Binding a regulatory protein from Actinomycetes with a small helical binder

The target is a regulatory protein from Actinomycetes, and its chosen site posed a mixed chemical problem. Greasy helix surface lay close to both acidic and basic side chains, and nearby loops left backbone groups open to hydrogen bonding. A binder had to cover the greasy part without stranding charges or polar groups. The structures and binding outcomes described here all came from a structure prediction model; none was measured in the laboratory.

Target sequence: MDSPADLDTALAALTDPYDAVRLGAPEKVIDRLSGVFARHADALTRADGPDLDRVAEELERRGFTLFAAEAHAQAVRAHRDPRAARHSRTRAVALARRCQGARTPALSGLVLGELTARQRQIVTLAAAGLSNRQIAERLTLSIRTVGNHLYSAYARLGANDRGALPWLTEVPEAQPA

Starting binder sequence: MTPKQRDFIEDVINKLLYFAEETGLYSKELVDELYSIASSGKSAPDKLAALRKVKEELEAAAKQ

Folding the sequences together gives this model.
Amino acid sequence: MDSPADLDTALAALTDPYDAVRLGAPEKVIDRLSGVFARHADALTRADGPDLDRVAEELERRGFTLFAAEAHAQAVRAHRDPRAARHSRTRAVALARRCQGARTPALSGLVLGELTARQRQIVTLAAAGLSNRQIAERLTLSIRTVGNHLYSAYARLGANDRGALPWLTEVPEAQPA
Amino acid sequence: MTPKQRDFIEDVINKLLYFAEETGLYSKELVDELYSIASSGKSAPDKLAALRKVKEELEAAAKQ
């Protein structure tokens, strides 16, 4: 019965108020936080992209690599300037790669980079209008393999896929939350 | 070690550092210790066992 989930569950009580900030819900917990974690909640409440990036930089400097990646990912959504958002995304991706491609809810907007090269090929052909059979023929795969790749790719693209790729999410993924 | 197991280890490390910060136990030495566990050649279960031991040490220290 001993498992990685036992340790994570025991740690949840230690990070309880901050976990709400990581999930994008800072308002009800900000008074229960201090230091950089309170500043994170405040910046997120105000949707302040530059402040979220500054919080992330402090978190990274202090060894909170995963939390830093998450704060930068939230900054992407908060920035009104597309150049600033792109810069925040580059930082978030770099930090998430140091965490072996971590896939927490706050990082969901970065998950497009987690598609395998094969998944990207298949998604691209599907977006171009090819059926699963046509994709299978083109790539020398079984139809079942194509379907499995699409299912997996769409699960990763769900709530994380915005704006430019709405047509890739015609099969909506269930939200993990 | 699988990608899922690596994601979990990083989450544990950041939560342990959060606890240390909130209880006044944060140090550069602790940061170095936790990430040396992550980068070791140990199996994922052995890494998690080491991290659990650090958690117990931090909790004991925080009660003083």

The binder was a 64-residue helical miniprotein whose first helix made most of the contacts. On that helix, V12 and L16 met the target's L11, Y18 sat among the target's L14, T15, Y18 and F37, and N14 lay against F64, L66 and F67 while its side chain hydrogen-bonded to their neighborhood's backbone. Charge pairs joined binder D11 to target R22, K15 to D8, E21 to R62, and R52 on the third helix to D2. Each design below changed the best design so far, which at first was this starting binder.

The first design carried the substitutions E10M/L48A. Modeling suggested that, upon E10M/L48A, the binder lost affinity for the target. In the first helix, M10 still touched the target's C99, as E10 had. In the third helix, L48 had rested on the target's P4, and A48 no longer reached it. The smaller side chain probably gave up greasy contact, though the two changes were not separated. The starting binder remained the best design so far.

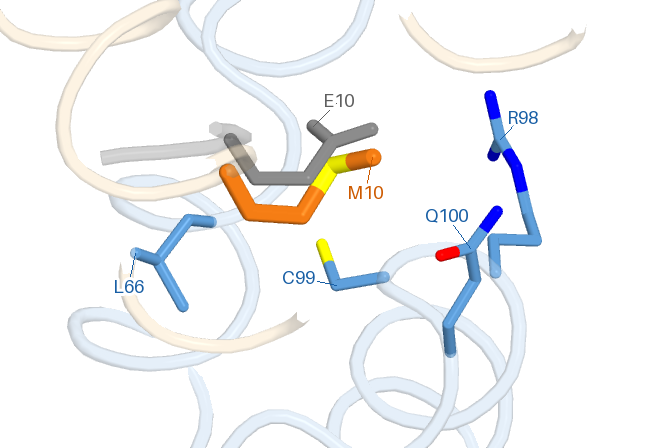
Close-up of E10M, with the old side chain gray, the new one orange, and the target's L66, R98, C99 and Q100 blue. Dashes in these pictures mark polar contacts in a single prediction; the text follows the consensus of the predictions, so the two can differ.

The next design combined Y18F/R52Q. The Y18F/R52Q variant bound the target far worse, probably. Y18 had filled a pocket lined by the target's L14, T15, Y18 and F37, while R52 had paired with D2 and touched L7. The model could not place the variant reliably, so its new contacts are unknown. Glutamine's lack of charge would remove the pairing with D2, which may have contributed. The starting binder was kept.

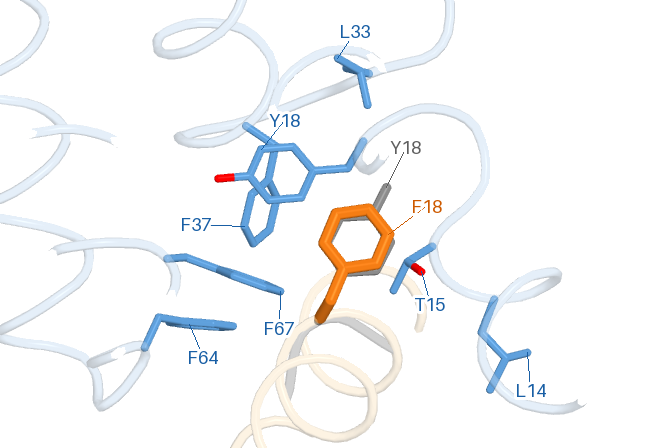
Close-up of Y18F laid onto the earlier design's pose, with the target's L14, T15, Y18, L33, F37, F64 and F67.

Then came V12M/N14R. Swap in V12M/N14R and the binder ended up, by prediction, far weaker. V12 had touched the target's L7 and L11. N14 had lain against F64, L66 and F67, its side chain hydrogen-bonding to the backbone of T65, L66 and F67. No trustworthy arrangement emerged for the pair. Arginine is larger and charged, so it may have suited N14's place poorly, but M12 could share the blame. The best design so far did not change.

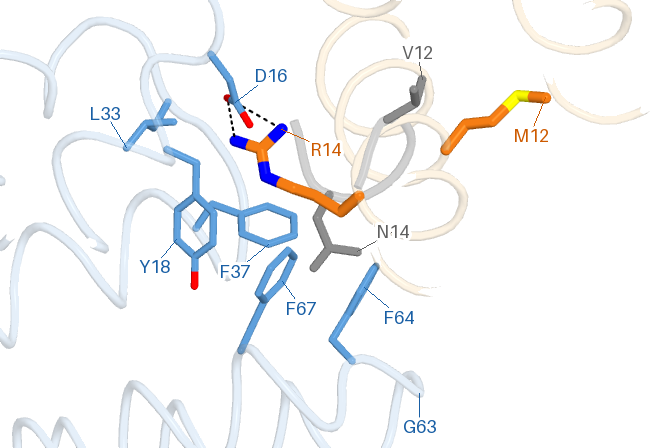
Close-up of N14R and V12M, with the target's D16, Y18, L33, F37, G63, F64 and F67.

The following design held E21V/Y35F. E21V/Y35F was predicted to make binding much weaker. E21 had paired with the target's R62 and touched F37. Y35, on the second helix, had hydrogen-bonded to the backbone of G63. Valine cannot form a charge pair and phenylalanine has no hydroxyl, so both polar links were probably lost. The variant's docking stayed unresolved, and the starting binder stood.

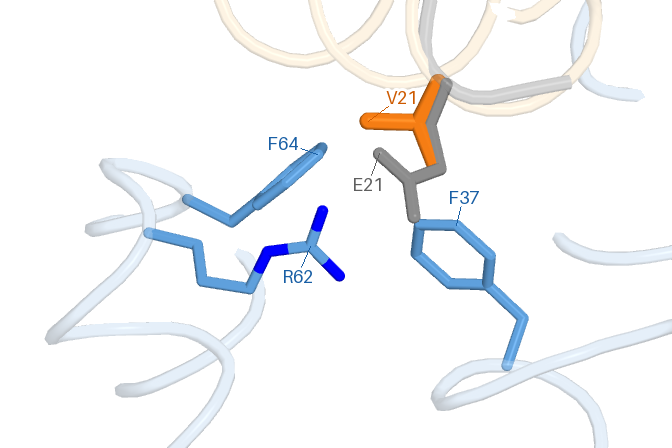
Close-up of E21V laid onto the earlier design's pose, with the target's F37, R62 and F64.

F8H/K55E was tried next. The predicted change in binding for F8H/K55E was a large decrease. F8 had rested against the target's P4 and D8, and K55 had lain along A10 and L11. Histidine is more polar than phenylalanine, and glutamate reverses lysine's charge; either might have disturbed the fit. The prediction gave no dependable position for the variant, so this remains a guess. The best design so far was unchanged.

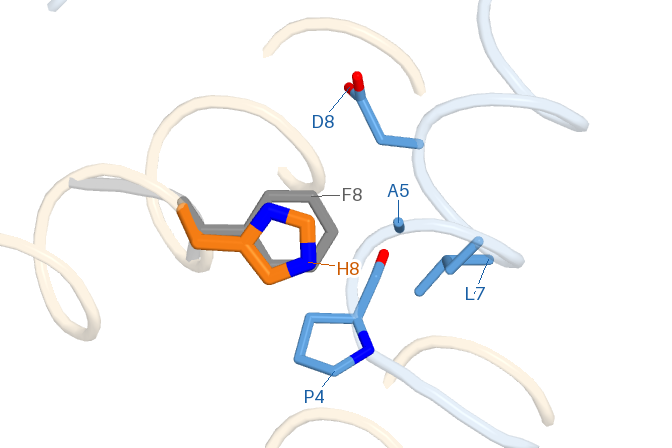
Close-up of F8H laid onto the earlier design's pose, with the target's P4, A5, L7 and D8.

Another design brought together E22D/R52P. Modeling suggested that, upon E22D/R52P, the binder lost a great deal of affinity for the target. E22 had hydrogen-bonded to the target's S34, and R52 had paired with D2. Aspartate keeps the acid on a shorter side chain, whereas proline removes the positive charge and fits poorly within a helix. That made R52P a plausible source of trouble, not a proven one, since the complex was not confidently resolved. The starting binder was retained.

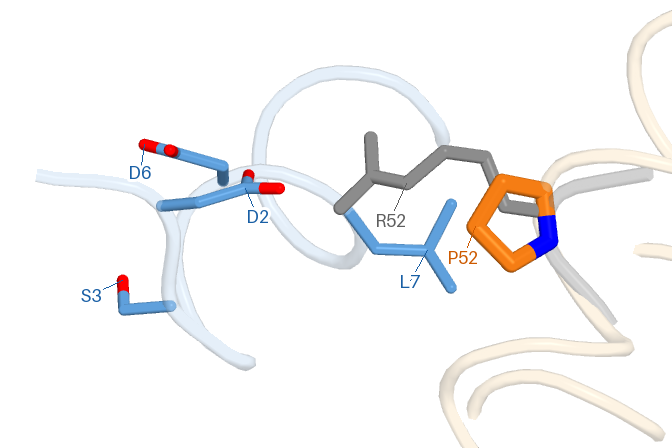
Close-up of R52P laid onto the earlier design's pose, with the target's D2, S3, D6 and L7.

The next pair was L16N/Y35H. The L16N/Y35H variant bound the target far worse, probably. L16 had met the target's L11, a greasy match that polar asparagine would likely weaken. Y35 had touched G63 and hydrogen-bonded to its backbone; whether H35 could do the same was unclear, because the model reached no firm placement. The two effects cannot be divided, and the best design so far stayed put.

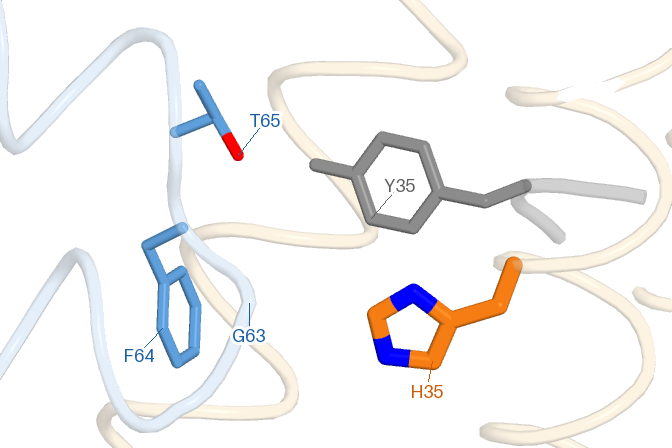
Close-up of Y35H laid onto the earlier design's pose, with the target's G63, F64 and T65.

A triple substitution followed, F8T/Y18N/Y35H. Swap in F8T/Y18N/Y35H and the binder ended up far weaker, according to the model. All three positions had been aromatic: F8 against the target's P4 and D8, Y18 among L14, T15, Y18 and F37, and Y35 at G63. Threonine and asparagine are smaller and more polar, so greasy contact was probably lost. Without a settled pose, no single change could be singled out. The starting binder was carried on.

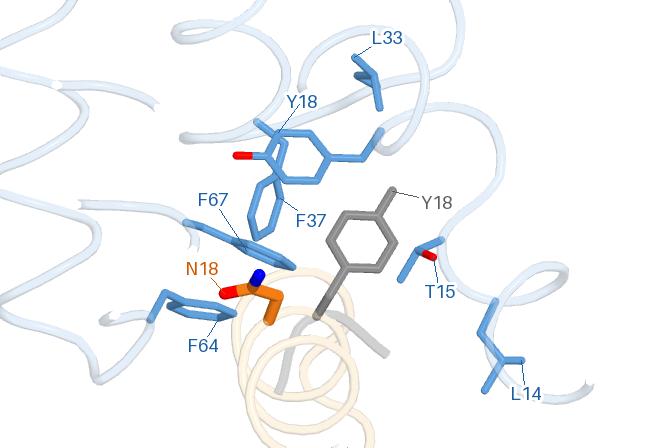
Close-up of Y18N laid onto the earlier design's pose, with the target's L14, T15, Y18, L33, F37, F64 and F67.

E10K/Y18F came next. E10K/Y18F was predicted to make binding much weaker. E10 had touched the target's C99, and K10 would reverse its charge. Y18F had already appeared beside R52Q, and here too the complex could not be placed with confidence. Phenylalanine keeps the ring but loses the hydroxyl. Y18 had shown no hydrogen bond to the target, so the contacts do not explain the result. The best design so far held.

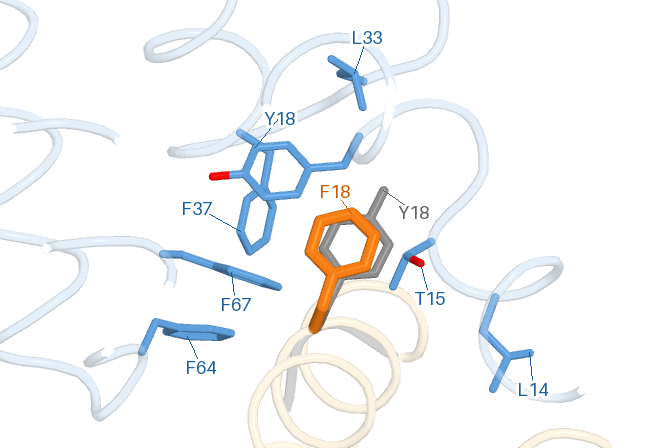
Close-up of Y18F, from the design that also carried E10K, laid onto the earlier design's pose, with the target's L14, T15, Y18, L33, F37, F64 and F67.

The next design contained K15M/F19R. The predicted change in binding for K15M/F19R was a large decrease. K15 had paired with the target's D8; M15 instead lay against D16 and F67. F19 had touched L14, while R19 formed a new charge pair with D16. The binder shifted, and Y18 lost L14 and T15 as K55 lost A10. The new charge pair probably did not repay those losses. The starting binder remained in place.

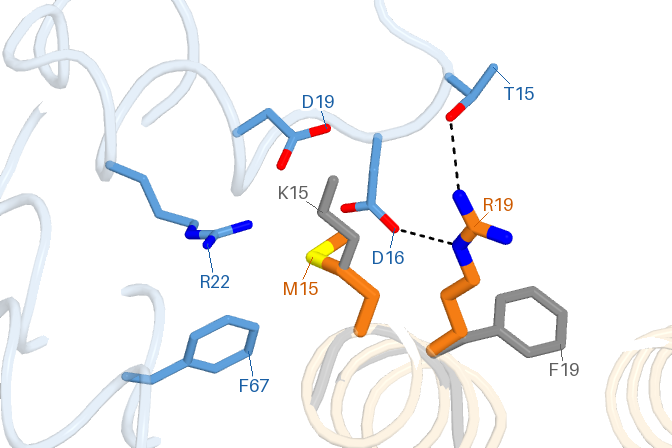
Close-up of K15M and F19R, with the old binder laid onto the new pose and the target's T15, D16, D19, R22 and F67.

P3E/D7T/K55H was the following design. Modeling suggested that, upon P3E/D7T/K55H, the binder gained affinity for the target. P3 had made no steady contact, but E3 paired with the target's R103. T7 kept D7's contact with A102 and added a side-chain hydrogen bond to the backbone of R103. H55 kept L11 but gave up A10. Elsewhere, R6 and Y35 gained hydrogen bonds to the backbone of Q100 and T65. The added polar links probably helped, without showing which substitution mattered most. This variant became the best design so far.

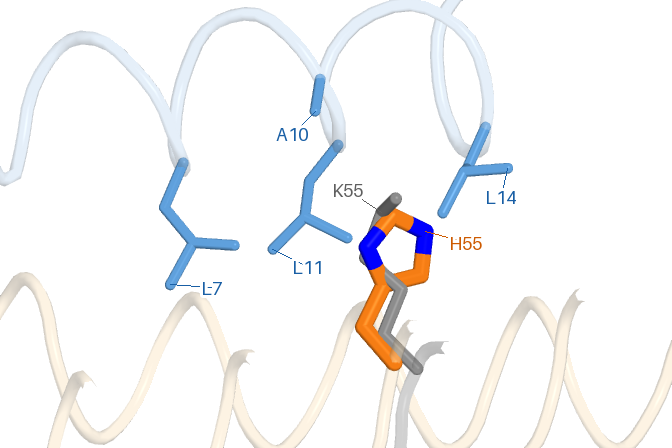
Close-up of K55H, with the target's L7, A10, L11 and L14.

On that new background came F8V/Y26A. The F8V/Y26A variant bound the target far worse, probably. F8 had rested on the target's P4 and D8, and V8 kept only a marginal contact with D8. Y26, in a loop, had touched R62 and hydrogen-bonded to its backbone; A26 made no steady contact. Two aromatic side chains were lost with no new polar contact to offset them, a likely but unseparated cause. The P3E/D7T/K55H design was kept.

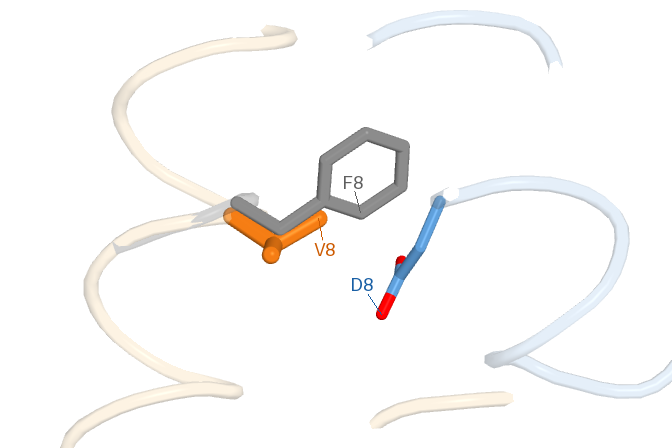
Close-up of F8V, with the old binder laid onto the new pose and the target's D8.

Next were E10Q/V12W/N14W. Swap in E10Q/V12W/N14W and the binder ended up far weaker in the prediction. E10 had touched the target's C99 and A102, V12 had met L7 and L11, and N14 had bonded to the backbone of T65, L66 and F67. Tryptophan is much bulkier than valine or asparagine, so crowding was plausible. The model offered no reliable pose to test that idea, and the best design so far was unaltered.

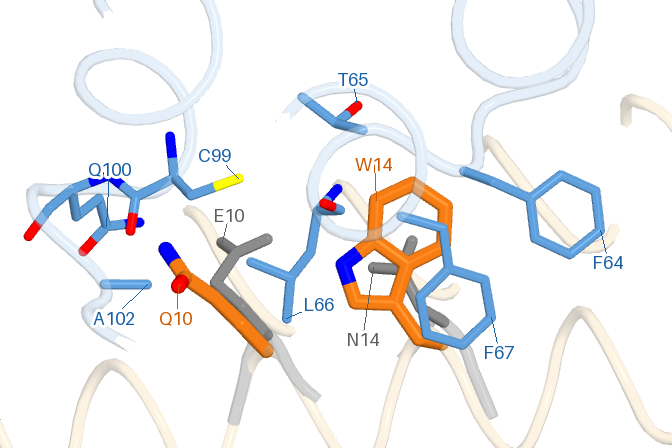
Close-up of N14W and E10Q laid onto the earlier design's pose, with the target's F64, T65, L66, F67, C99, Q100 and A102.

D11Y/R52T was next in line. D11Y/R52T was predicted to make binding much weaker. D11's charge pair with the target's R22 disappeared, although Y11 touched R22 and A159. R52 had contacted D2 and L7; T52 instead contacted and hydrogen-bonded to W167. The binder moved, K15 gained a charge pair with D16, but F8 lost P4 and D8, and V12 lost L7. Losing greasy contacts probably outweighed the gains. The P3E/D7T/K55H design was retained.

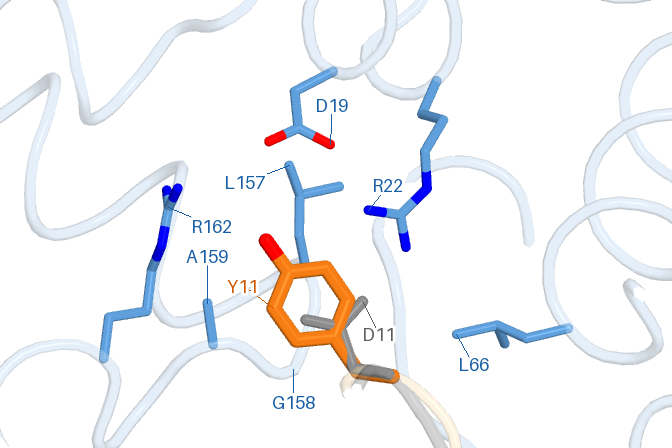
Close-up of D11Y, with the old binder laid onto the new pose and the target's D19, R22, L66, L157, G158, A159 and R162.

N14R returned in another design, now as N14R/L48V. The predicted change in binding for N14R/L48V was a large decrease. N14 had held its backbone hydrogen bonds at the target's T65, L66 and F67, and L48 had touched P4. V48 is still greasy but smaller; R14 brings bulk and charge, perhaps the harder change to accommodate. Again, the docked arrangement was too uncertain to show what replaced those contacts. The best design so far stayed as it was.

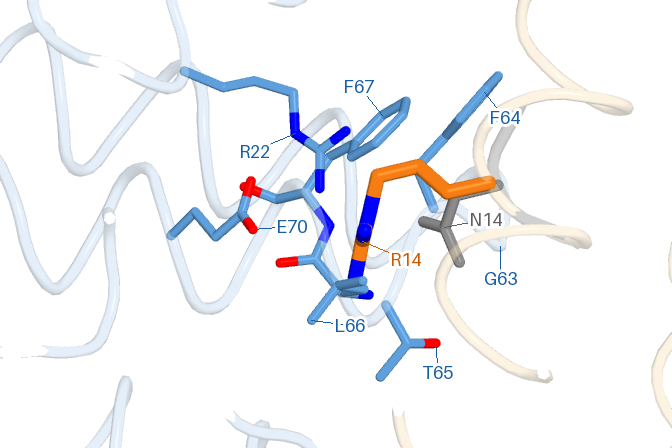
Close-up of N14R laid onto the earlier design's pose, with the target's R22, G63, F64, T65, L66, F67 and E70.

The next two substitutions were E10Y/E21D. Modeling suggested that, upon E10Y/E21D, the binder gained affinity for the target. Y10 kept contact with the target's C99, gave up A102, and both touched and hydrogen-bonded to Q100. D21 preserved the charge pair with R62. Tyrosine's aromatic surface and polar hydroxyl probably suited this spot, though E21D was not tested apart from it. This variant became the best design so far.

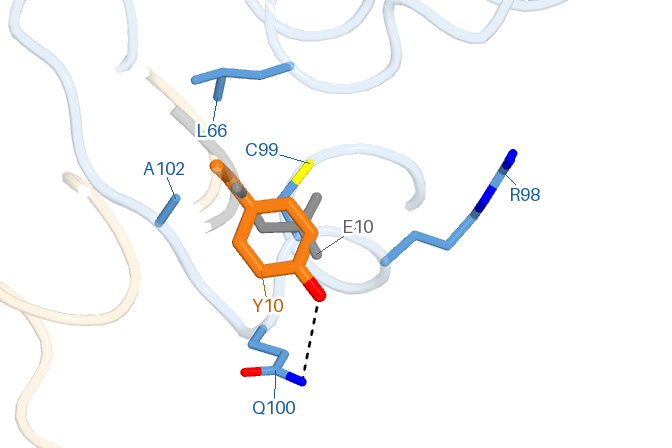
Close-up of E10Y, with the target's L66, R98, C99, Q100 and A102.

K4R/S39R followed. The K4R/S39R variant bound the target about equally, probably. K4 had touched the target's D2 and hydrogen-bonded to its backbone, but R4 made no steady contact. S39 had only grazed Q100, and R39 did not touch the target. Y10 also lost its hydrogen bond to Q100. The contacts do not explain why these losses cost so little. The E10Y/E21D design was kept.

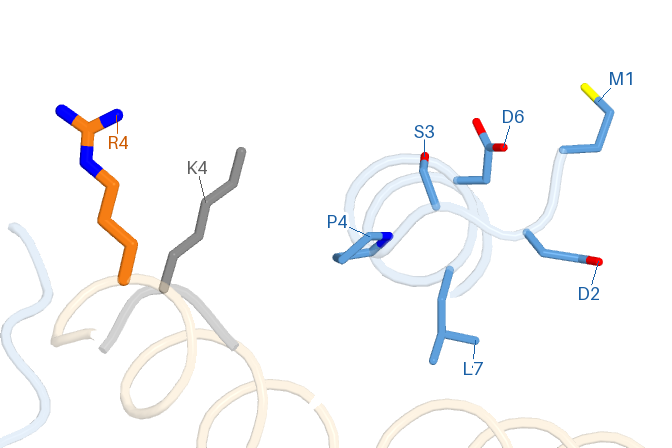
Close-up of K4R, with the target's M1, D2, S3, P4, D6 and L7.

F8Q/Y26D was then modeled. Swap in F8Q/Y26D and the binder ended up binding just like the best design so far, by prediction. F8 had covered the target's P4, L7, D8, L11 and A12, while Q8 hydrogen-bonded to D8. D26 lost Y26's contacts with R62. L17 and V31 both gained contact with G63. These new contacts may have offset the losses. The best design so far again carried on unchanged.

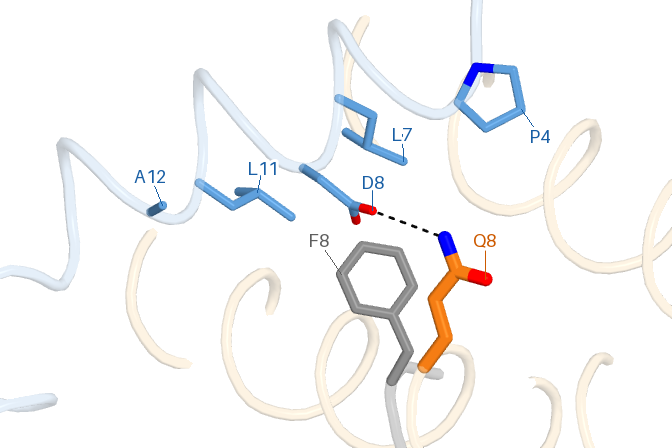
Close-up of F8Q, with the target's P4, L7, D8, L11 and A12.

The overall best was therefore the E10Y/E21D design, which also carried P3E, D7T and K55H. It was predicted to bind far better than the starting binder.

Final binder sequence: MTEKQRTFIYDVINKLLYFADETGLYSKELVDELYSIASSGKSAPDKLAALRKVHEELEAAAKQ

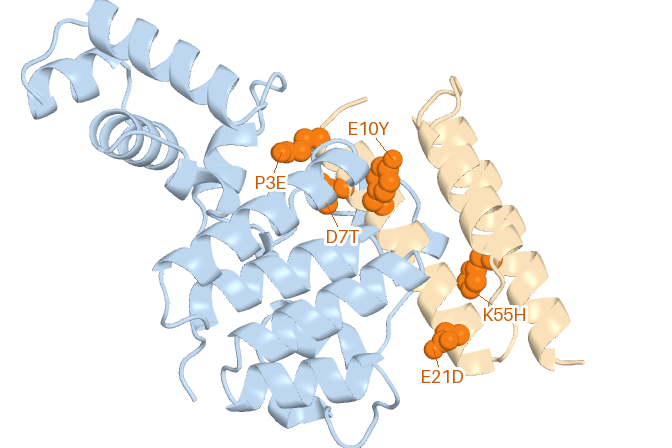
The whole final complex, with the target pale blue, the binder pale orange, and the side chains that differ from the start shown as orange spheres.

The predictions favor a binder whose first helix combines greasy contact with well-placed polar groups. At position 14, asparagine suited the target's F64–F67 stretch, where its side chain bonded to exposed backbone; designs with arginine or tryptophan there fared far worse, always alongside other changes. At 18, tyrosine was the safest choice among the target's aromatic and greasy residues, since designs with phenylalanine or asparagine failed in company. Tyrosine at 35 likewise deserves keeping for its links to G63 and T65, as designs with phenylalanine or histidine lost heavily.

Charge should answer charge. The favored design set E3 against the target's R103, D11 against R22, D21 against R62, K15 against D19, and R52 against D8. Designs that replaced R52 with glutamine, proline or threonine all did much worse, though never in isolation. An acid at 21 looked preferable to valine, and T7 offered a further link to the backbone of R103.

Near C99 and Q100, tyrosine at 10 was the only replacement found in an improved design; methionine, lysine and glutamine appeared in weaker ones. Its hydrogen bond to Q100 may not be essential, because binding was predicted to hold when that bond was lost. Leucines at 16 and 48 suited the target's greasy L7, L11 and L14 region, and smaller or polar replacements appeared only in losing designs. Positions 8 and 26 were less clear: aromatic residues made good contacts there, yet F8Q/Y26D was tolerated while F8V/Y26A was not. The main things to avoid are bulk or charge at 14, loss of the tyrosines at 18 and 35, and loss of the positive charge at 52.